Mutating a nanobody against a bacterial deaminase-reductase domain protein

Target, a bacterial bifunctional deaminase-reductase C-terminal domain-containing protein: MTRTGSGPLSPDELADWYAEPADLGEGTWVRASFITSLDGRVTGPDGRSGSLNAGSEGDAAVFAHLREWADVVVVGAGTVIEEEYTPLPGVALAVVTRGEVLPPTLAHTEPDAGGPETGEVVLVGGKGELTAAQIRAALVERGWRRIVVEGGPHLLDTWLREGLLDELCLTVRPVLAGGGGPLLVGRDVELDRLAGEATHLLTWGGDVLLRTRLR

Starting nanobody (VHH): QVQLQESGGGLVQAGGSLRLSCTTSGFTSSDYMLSWFRQAPGEEREFVGAISWSDGDTDYADSVKGRFTISRDNAKNTFYLQMNSLKTEDTAVYYCAAARLTVIGGVYFLDKFYWGQGTQVTVSS

This is the structural model for those sequences.
Amino acid sequence: MTRTGSGPLSPDELADWYAEPADLGEGTWVRASFITSLDGRVTGPDGRSGSLNAGSEGDAAVFAHLREWADVVVVGAGTVIEEEYTPLPGVALAVVTRGEVLPPTLAHTEPDAGGPETGEVVLVGGKGELTAAQIRAALVERGWRRIVVEGGPHLLDTWLREGLLDELCLTVRPVLAGGGGPLLVGRDVELDRLAGEATHLLTWGGDVLLRTRLR
Amino acid sequence: QVQLQESGGGLVQAGGSLRLSCTTSGFTSSDYMLSWFRQAPGEEREFVGAISWSDGDTDYADSVKGRFTISRDNAKNTFYLQMNSLKTEDTAVYYCAAARLTVIGGVYFLDKFYWGQGTQVTVSS
């Protein structure tokens, strides 16, 4: 049954609406949080995700909540560069690379420079392109079971193709972006009829927020 | 406390060669990936190449492949960047860096980043 409601949600309400499964125990839970236009683009007209998510209070609230929940946020190096990620307060940041490049916004990070409230930053690489299964297993072995995949779309595609994303949290802005910008799922990505179940639908400030169980 | 110190920078003519050194200390029982980065004026710091301290495996940015070579001398706690066939676009401050390497099931985790102070390399035309 799909739960429905309207925001704004308080922090306690967010924790309730976005709670991990009650029967999870010490199991691993992998979530993705993305924002799109109505026509499925992950960038605004200017080619940047910031122009798409500006003014979406619901998206910002969910984004912040999932980071508070997570042991680790997983993000591709390209997205770190594009979005100018810095070390995150209170949560680890795992940057997926080919094992050779430290993104510029993280290049000046000193050990202990962020102080006790700043989470760990790790680069995650290997010989060649890593699978989501490899990344997930390594994160779990390191003790991180609450995983948020923030992007970009290429990293998301990897987790989707391997059936390793447990849920997708999606904010849909009521705008049509058009143009040739990237889609949430790439055109050449083949999914074997991956179907999910919408667990909730929220409206918040004109945006639609979906939570979809994929496993 | 890992510490890194670069040396060997200077002025060199295009087509020439230069060898940079990075002296390291504070390595105990941990494995590290040792890297060279560079930063040209007004540009972002970019990866040049890396070597694993334990097994000597190397990797290079495409822009320097075939021209630059990283090597190490474990007895001297030093690793090197040999730069050949230098071009004016190689002009930059060169930094050595170390990151703690942890390997789990073929996945590399790099953390605990340490940086040297940098050494200037200038390639004149």

The site comprised the target's V121–G125 strand, nearby loops bearing E100, L102 and K127, and a helical surface from Q134 to R142. In the binder's CDR3, Y108 and L110 formed backbone hydrogen bonds with the strand, while I104, V107 and F109 lay against the helix. Binder D57 and D111 made salt bridges to target K127 and R142, respectively, and framework residues rested around target L102.

Numbering is sequential along each chain and follows no antibody scheme. All structures and effects on binding were computational predictions, not measurements.

1. The M33T+R100G variant was predicted to associate less readily than the starting design, which remained the incumbent. In CDR1, T33 touched target E100, where methionine had made no steady contact. In CDR3, glycine removed a positive charge near target R142, while framework E44 lost target P104. Relief of that repulsion should have helped, so the contacts did not clearly explain the result.

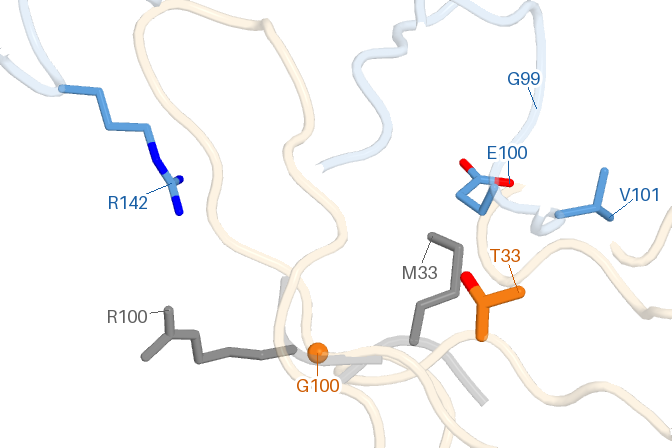
M33T+R100G near target E100 and R142, with old side chains gray, new ones orange and target residues blue. Dashes in these pictures mark polar contacts in a single prediction; a bond that most other predictions lack is treated as absent in the text.

2. Tighter binding was computed for Y108R+F109L, which became the incumbent. R108 kept the backbone bond to target G125 and traded tyrosine's packing along G125–K127 for a salt bridge with E100. L109 retained target V122, V124 and A138 but no longer reached L139 or R142. The new charge pair may have outweighed the lost packing, although neither mutation was tested alone.

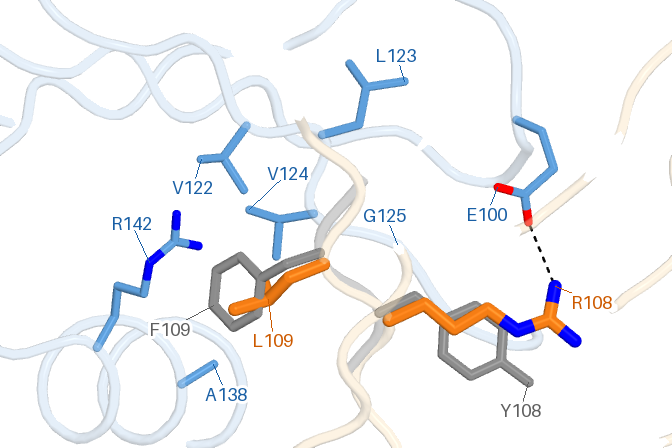
Y108R+F109L with target E100, V122–G125, A138 and R142.

3. When L109T+D111E was introduced, the modelled complex was far weaker, and the pair was discarded. L109 had occupied the hydrophobic patch between the target's strand and helix, and D111 had paired with target R142. No reliable pose emerged to show the new contacts, but a short, β-branched threonine plausibly filled that patch poorly.

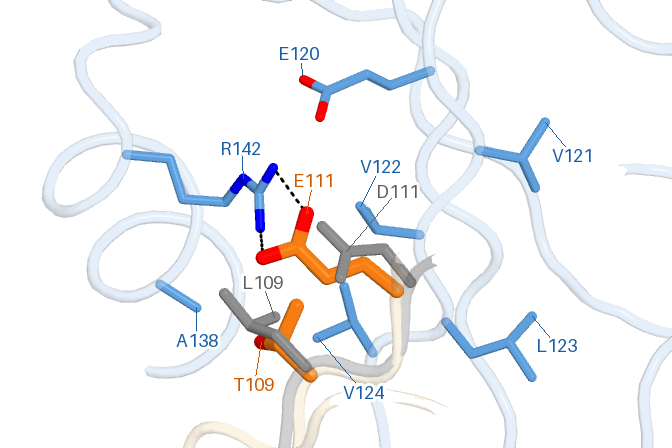
L109T+D111E with target E120–V124, A138 and R142.

4. In silico, the affinity of T102E+G106S was on par with the incumbent, which stayed. These CDR3 positions had made little contact before. Now E102 formed a salt bridge with target R142, S106 hydrogen-bonded to target Q134, and binder L109 also reached R142. The new polar contacts may only have repaid the cost of shedding water.

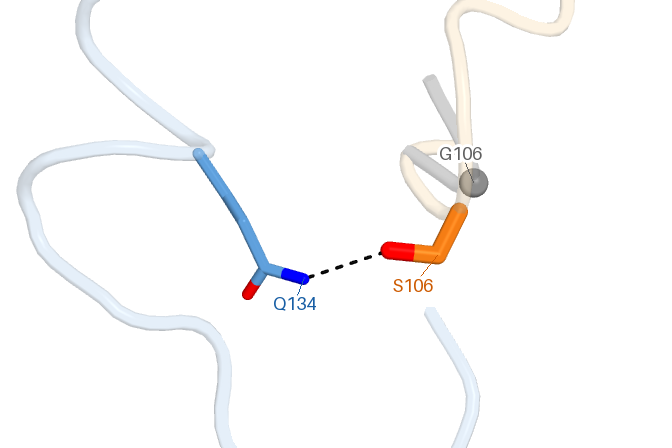
G106S beside target Q134.

5. When it came to R108G+L110I, predicted binding got worse. Both backbone bonds to the target strand survived, but glycine gave up the salt bridge to target E100, and I110 packed against target L102 instead of E100 and L123. The pose shifted and binder F113 lost target L102, suggesting that the side chains helped seat the loop.

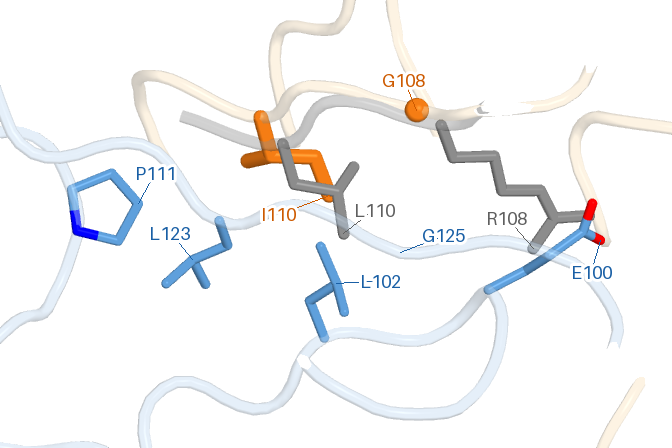
R108G+L110I with target E100, L102, L123 and G125.

6. The L110Y+D111G variant was expected to associate less readily than the incumbent. Y110 still held target L123 but left E100, and G111 lost aspartate's contacts with target V122 and R142. The binder shifted, breaking its R108 salt bridge. Either a bulkier ring or a more flexible backbone could have unsettled the loop.

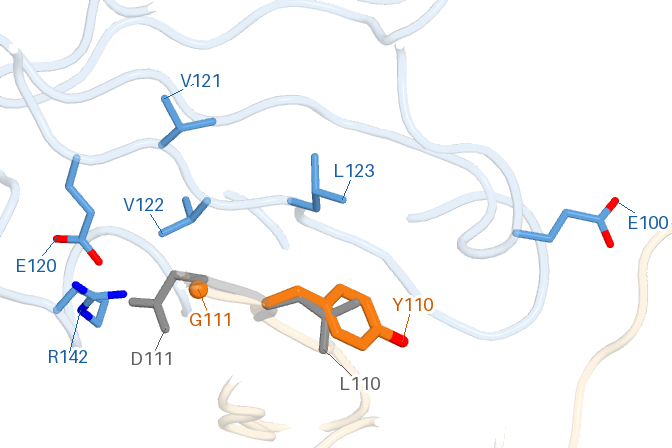
L110Y+D111G with target E100, E120–L123 and R142.

7. Weaker binding was computed for L109F+F113L. F109 regained target L139 and R142, but L113 kept only target L102 and lost L123. Binder E44, Y114 and W115 also lost packing. Better filling beside the helix perhaps could not offset a looser fit at the end of CDR3.

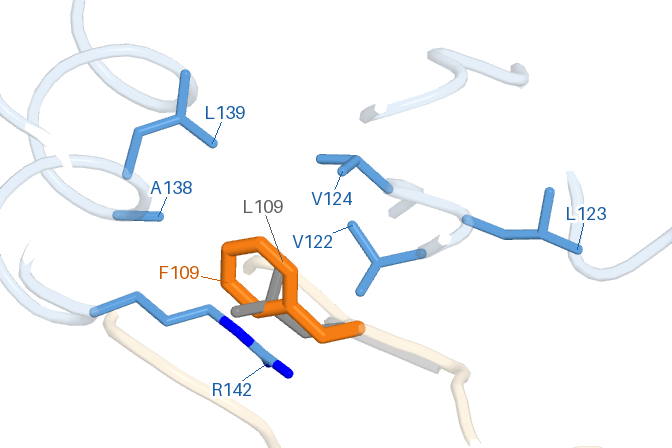
L109F with target V122–V124, A138, L139 and R142.

8. With R100E+D111F introduced, the predicted complex was about as tight as before, and the incumbent stayed. Binder E100 removed the like-charge approach to target R142 without gaining a partner. F111 exchanged a salt bridge to R142 and a likely repulsion from target E120 for packing against both, while keeping V122. Gains and losses may have cancelled.

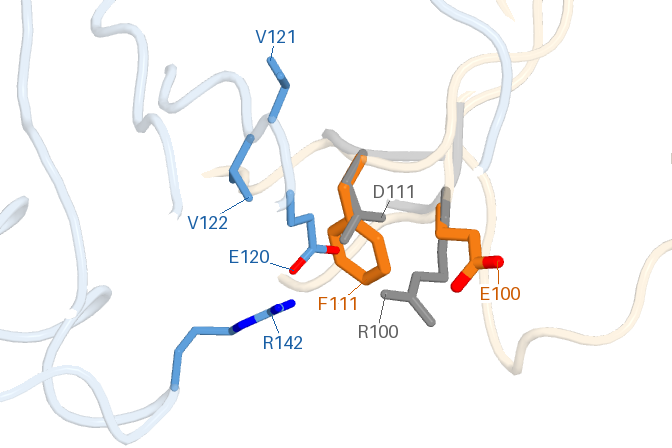
R100E+D111F with target E120–V122 and R142.

9. In silico, the affinity of R100E+R108N+L109F+Y114L declined relative to the incumbent. F109 again reached target L139 and R142, and binder E100 had no steady partner. N108 kept its backbone bond but lacked the charge to pair with target E100, while L114 lost tyrosine's contact with target P111. Framework packing also diminished, and no single mutation could be blamed.

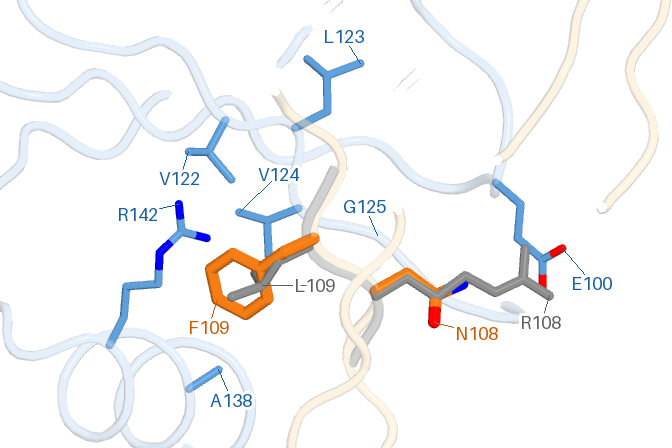
R108N+L109F with target E100, V122–G125, A138 and R142.

10. As for D111E+Y114K, predicted binding stayed about where it was, and neither mutation was kept. E111 preserved the salt bridge to target R142 and remained near E120, but left V122. K114 lost target P111, while binder K112 gained a salt bridge to target E120, possibly in compensation. This tolerance of glutamate pointed to L109T as the likelier problem in variant 3.

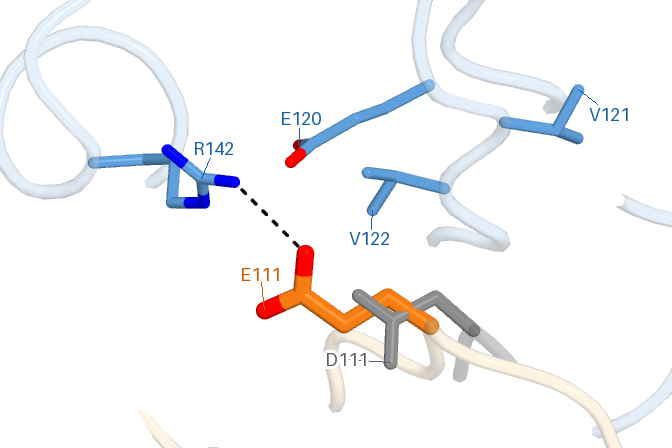
D111E with target E120–V122 and R142.

11. The R108Y+F113Y variant was modelled as associating less readily than the incumbent. Y108 lay against target E100, G125 and G126 but could form no salt bridge. Y113 lost target L123, and binder W115 lost target L102. As in variant 7, replacing F113 coincided with poorer packing on these leucines, which may prefer a fully nonpolar ring.

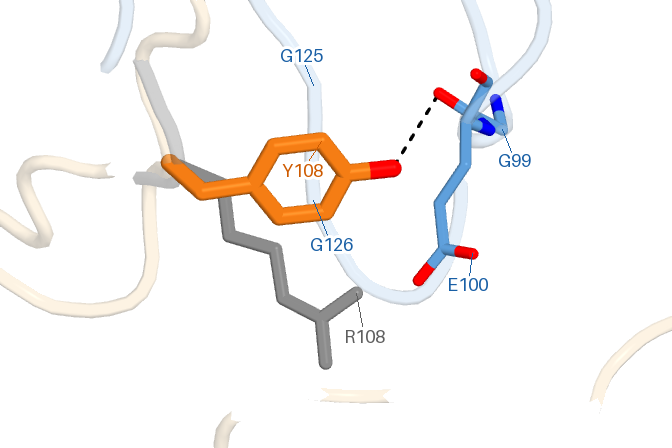
R108Y with target G99, E100, G125 and G126.

12. Far weaker binding was computed for V107Q+L109V. In the incumbent, V107 had nestled against target L130, Q134 and A138, with L109 on the adjoining patch. The variant could not be placed with confidence. Glutamine added polarity to a largely nonpolar contact, while valine, like threonine earlier, may have been too short or awkwardly branched at position 109.

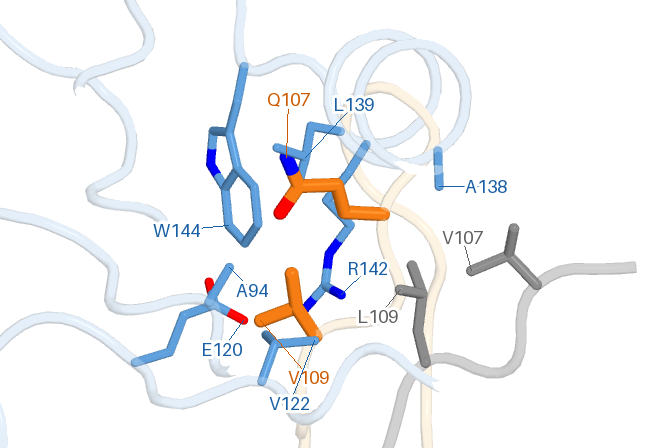
V107Q+L109V laid onto the incumbent's pose, with target V122, A138, L139 and R142.

13. When M33R+G106S was introduced, the predicted complex was tighter, and this variant became the incumbent. Where methionine had lacked a steady partner, R33 packed against target E100 and formed a salt bridge with it. S106, like the glycine before it, only grazed the target. The charge pair seemed the likelier cause, since G106S had also appeared in the neutral variant 4.

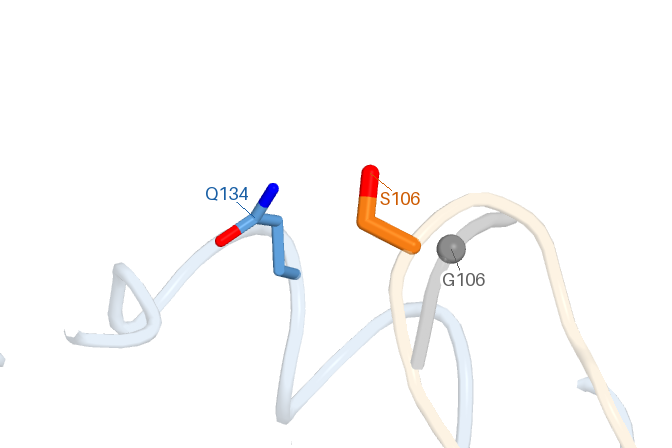
G106S near target Q134.

14. In silico, the affinity of I104F+D111E fell below that of the new incumbent. F104 touched the same target residues as isoleucine, A138 and E141, and E111 kept the salt bridge to target R142. Binder K112 paired with target E120, but binder R108 lost its bridge to target E100. That loss or the ring's bulk may have mattered, though the contacts left the cause open.

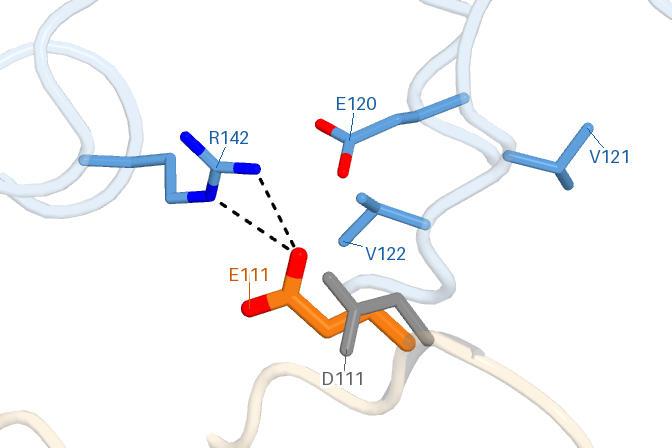
D111E beside target E120–V122 and R142.

15. When it came to S52N+T102E+V103I+L109F, predicted binding got better, and all four were kept. N52 in CDR2 and I103 in CDR3 made no steady contact, like their predecessors. E102 paired with target R142, and F109 extended leucine's packing on target V122 and V124 to A138, L139 and R142. Binder K112 also engaged target P111 and D112. T102E and L109F had each appeared in variants that brought no gain, so the benefit may have depended on their combination or on the other mutations present.

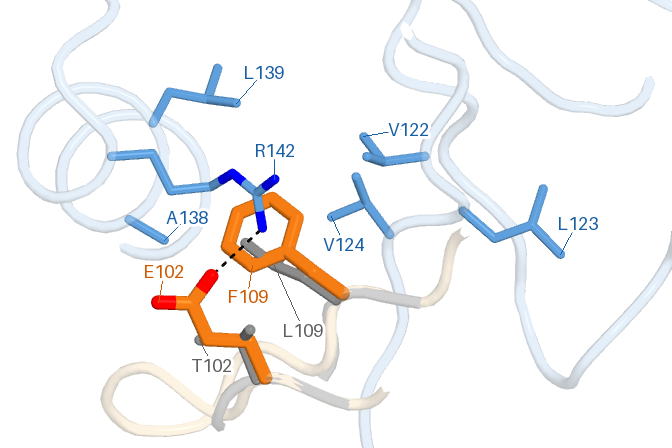
T102E+L109F with target V122–V124, A138, L139 and R142.

Variant 15 was the best overall, with a confidently modelled interface and far better predicted binding than the start. It carried M33R+S52N+T102E+V103I+G106S+Y108R, position 109 having returned to phenylalanine.

Final nanobody: QVQLQESGGGLVQAGGSLRLSCTTSGFTSSDYRLSWFRQAPGEEREFVGAINWSDGDTDYADSVKGRFTISRDNAKNTFYLQMNSLKTEDTAVYYCAAARLEIIGSVRFLDKFYWGQGTQVTVSS

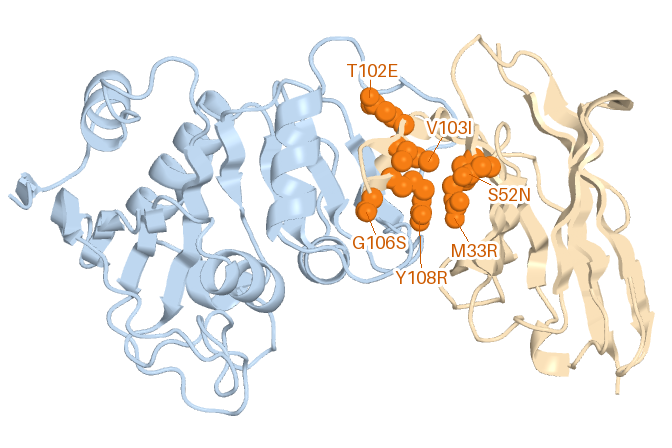
The final complex, with the target pale blue, the binder pale orange and side chains differing from the start as orange spheres.

The predictions favored a CDR3 that bonded through its backbone at positions 108 and 110 to target G125 and L123, supported by hydrophobic side chains. These were leucine or phenylalanine at 109, I104 and V107 against the helix, and L110, F113 and W115 around target E100, L102 and L123.

Around this core, they favored complementary charges: arginines at binder 33 and 108 near target E100, acids at 102 and 111 facing target R142, and aspartates at 57 and 59 facing target K127. Of the two arginines, only R33 held a salt bridge in the final model, and position 111 also tolerated phenylalanine in one combination.

The changes to avoid, all judged alongside other mutations, were above all short β-branched residues at 109 and glutamine at 107. Variants with glycine at 108 or 111, phenylalanine at 104, or a replacement for L110 or F113 also had weaker predicted binding.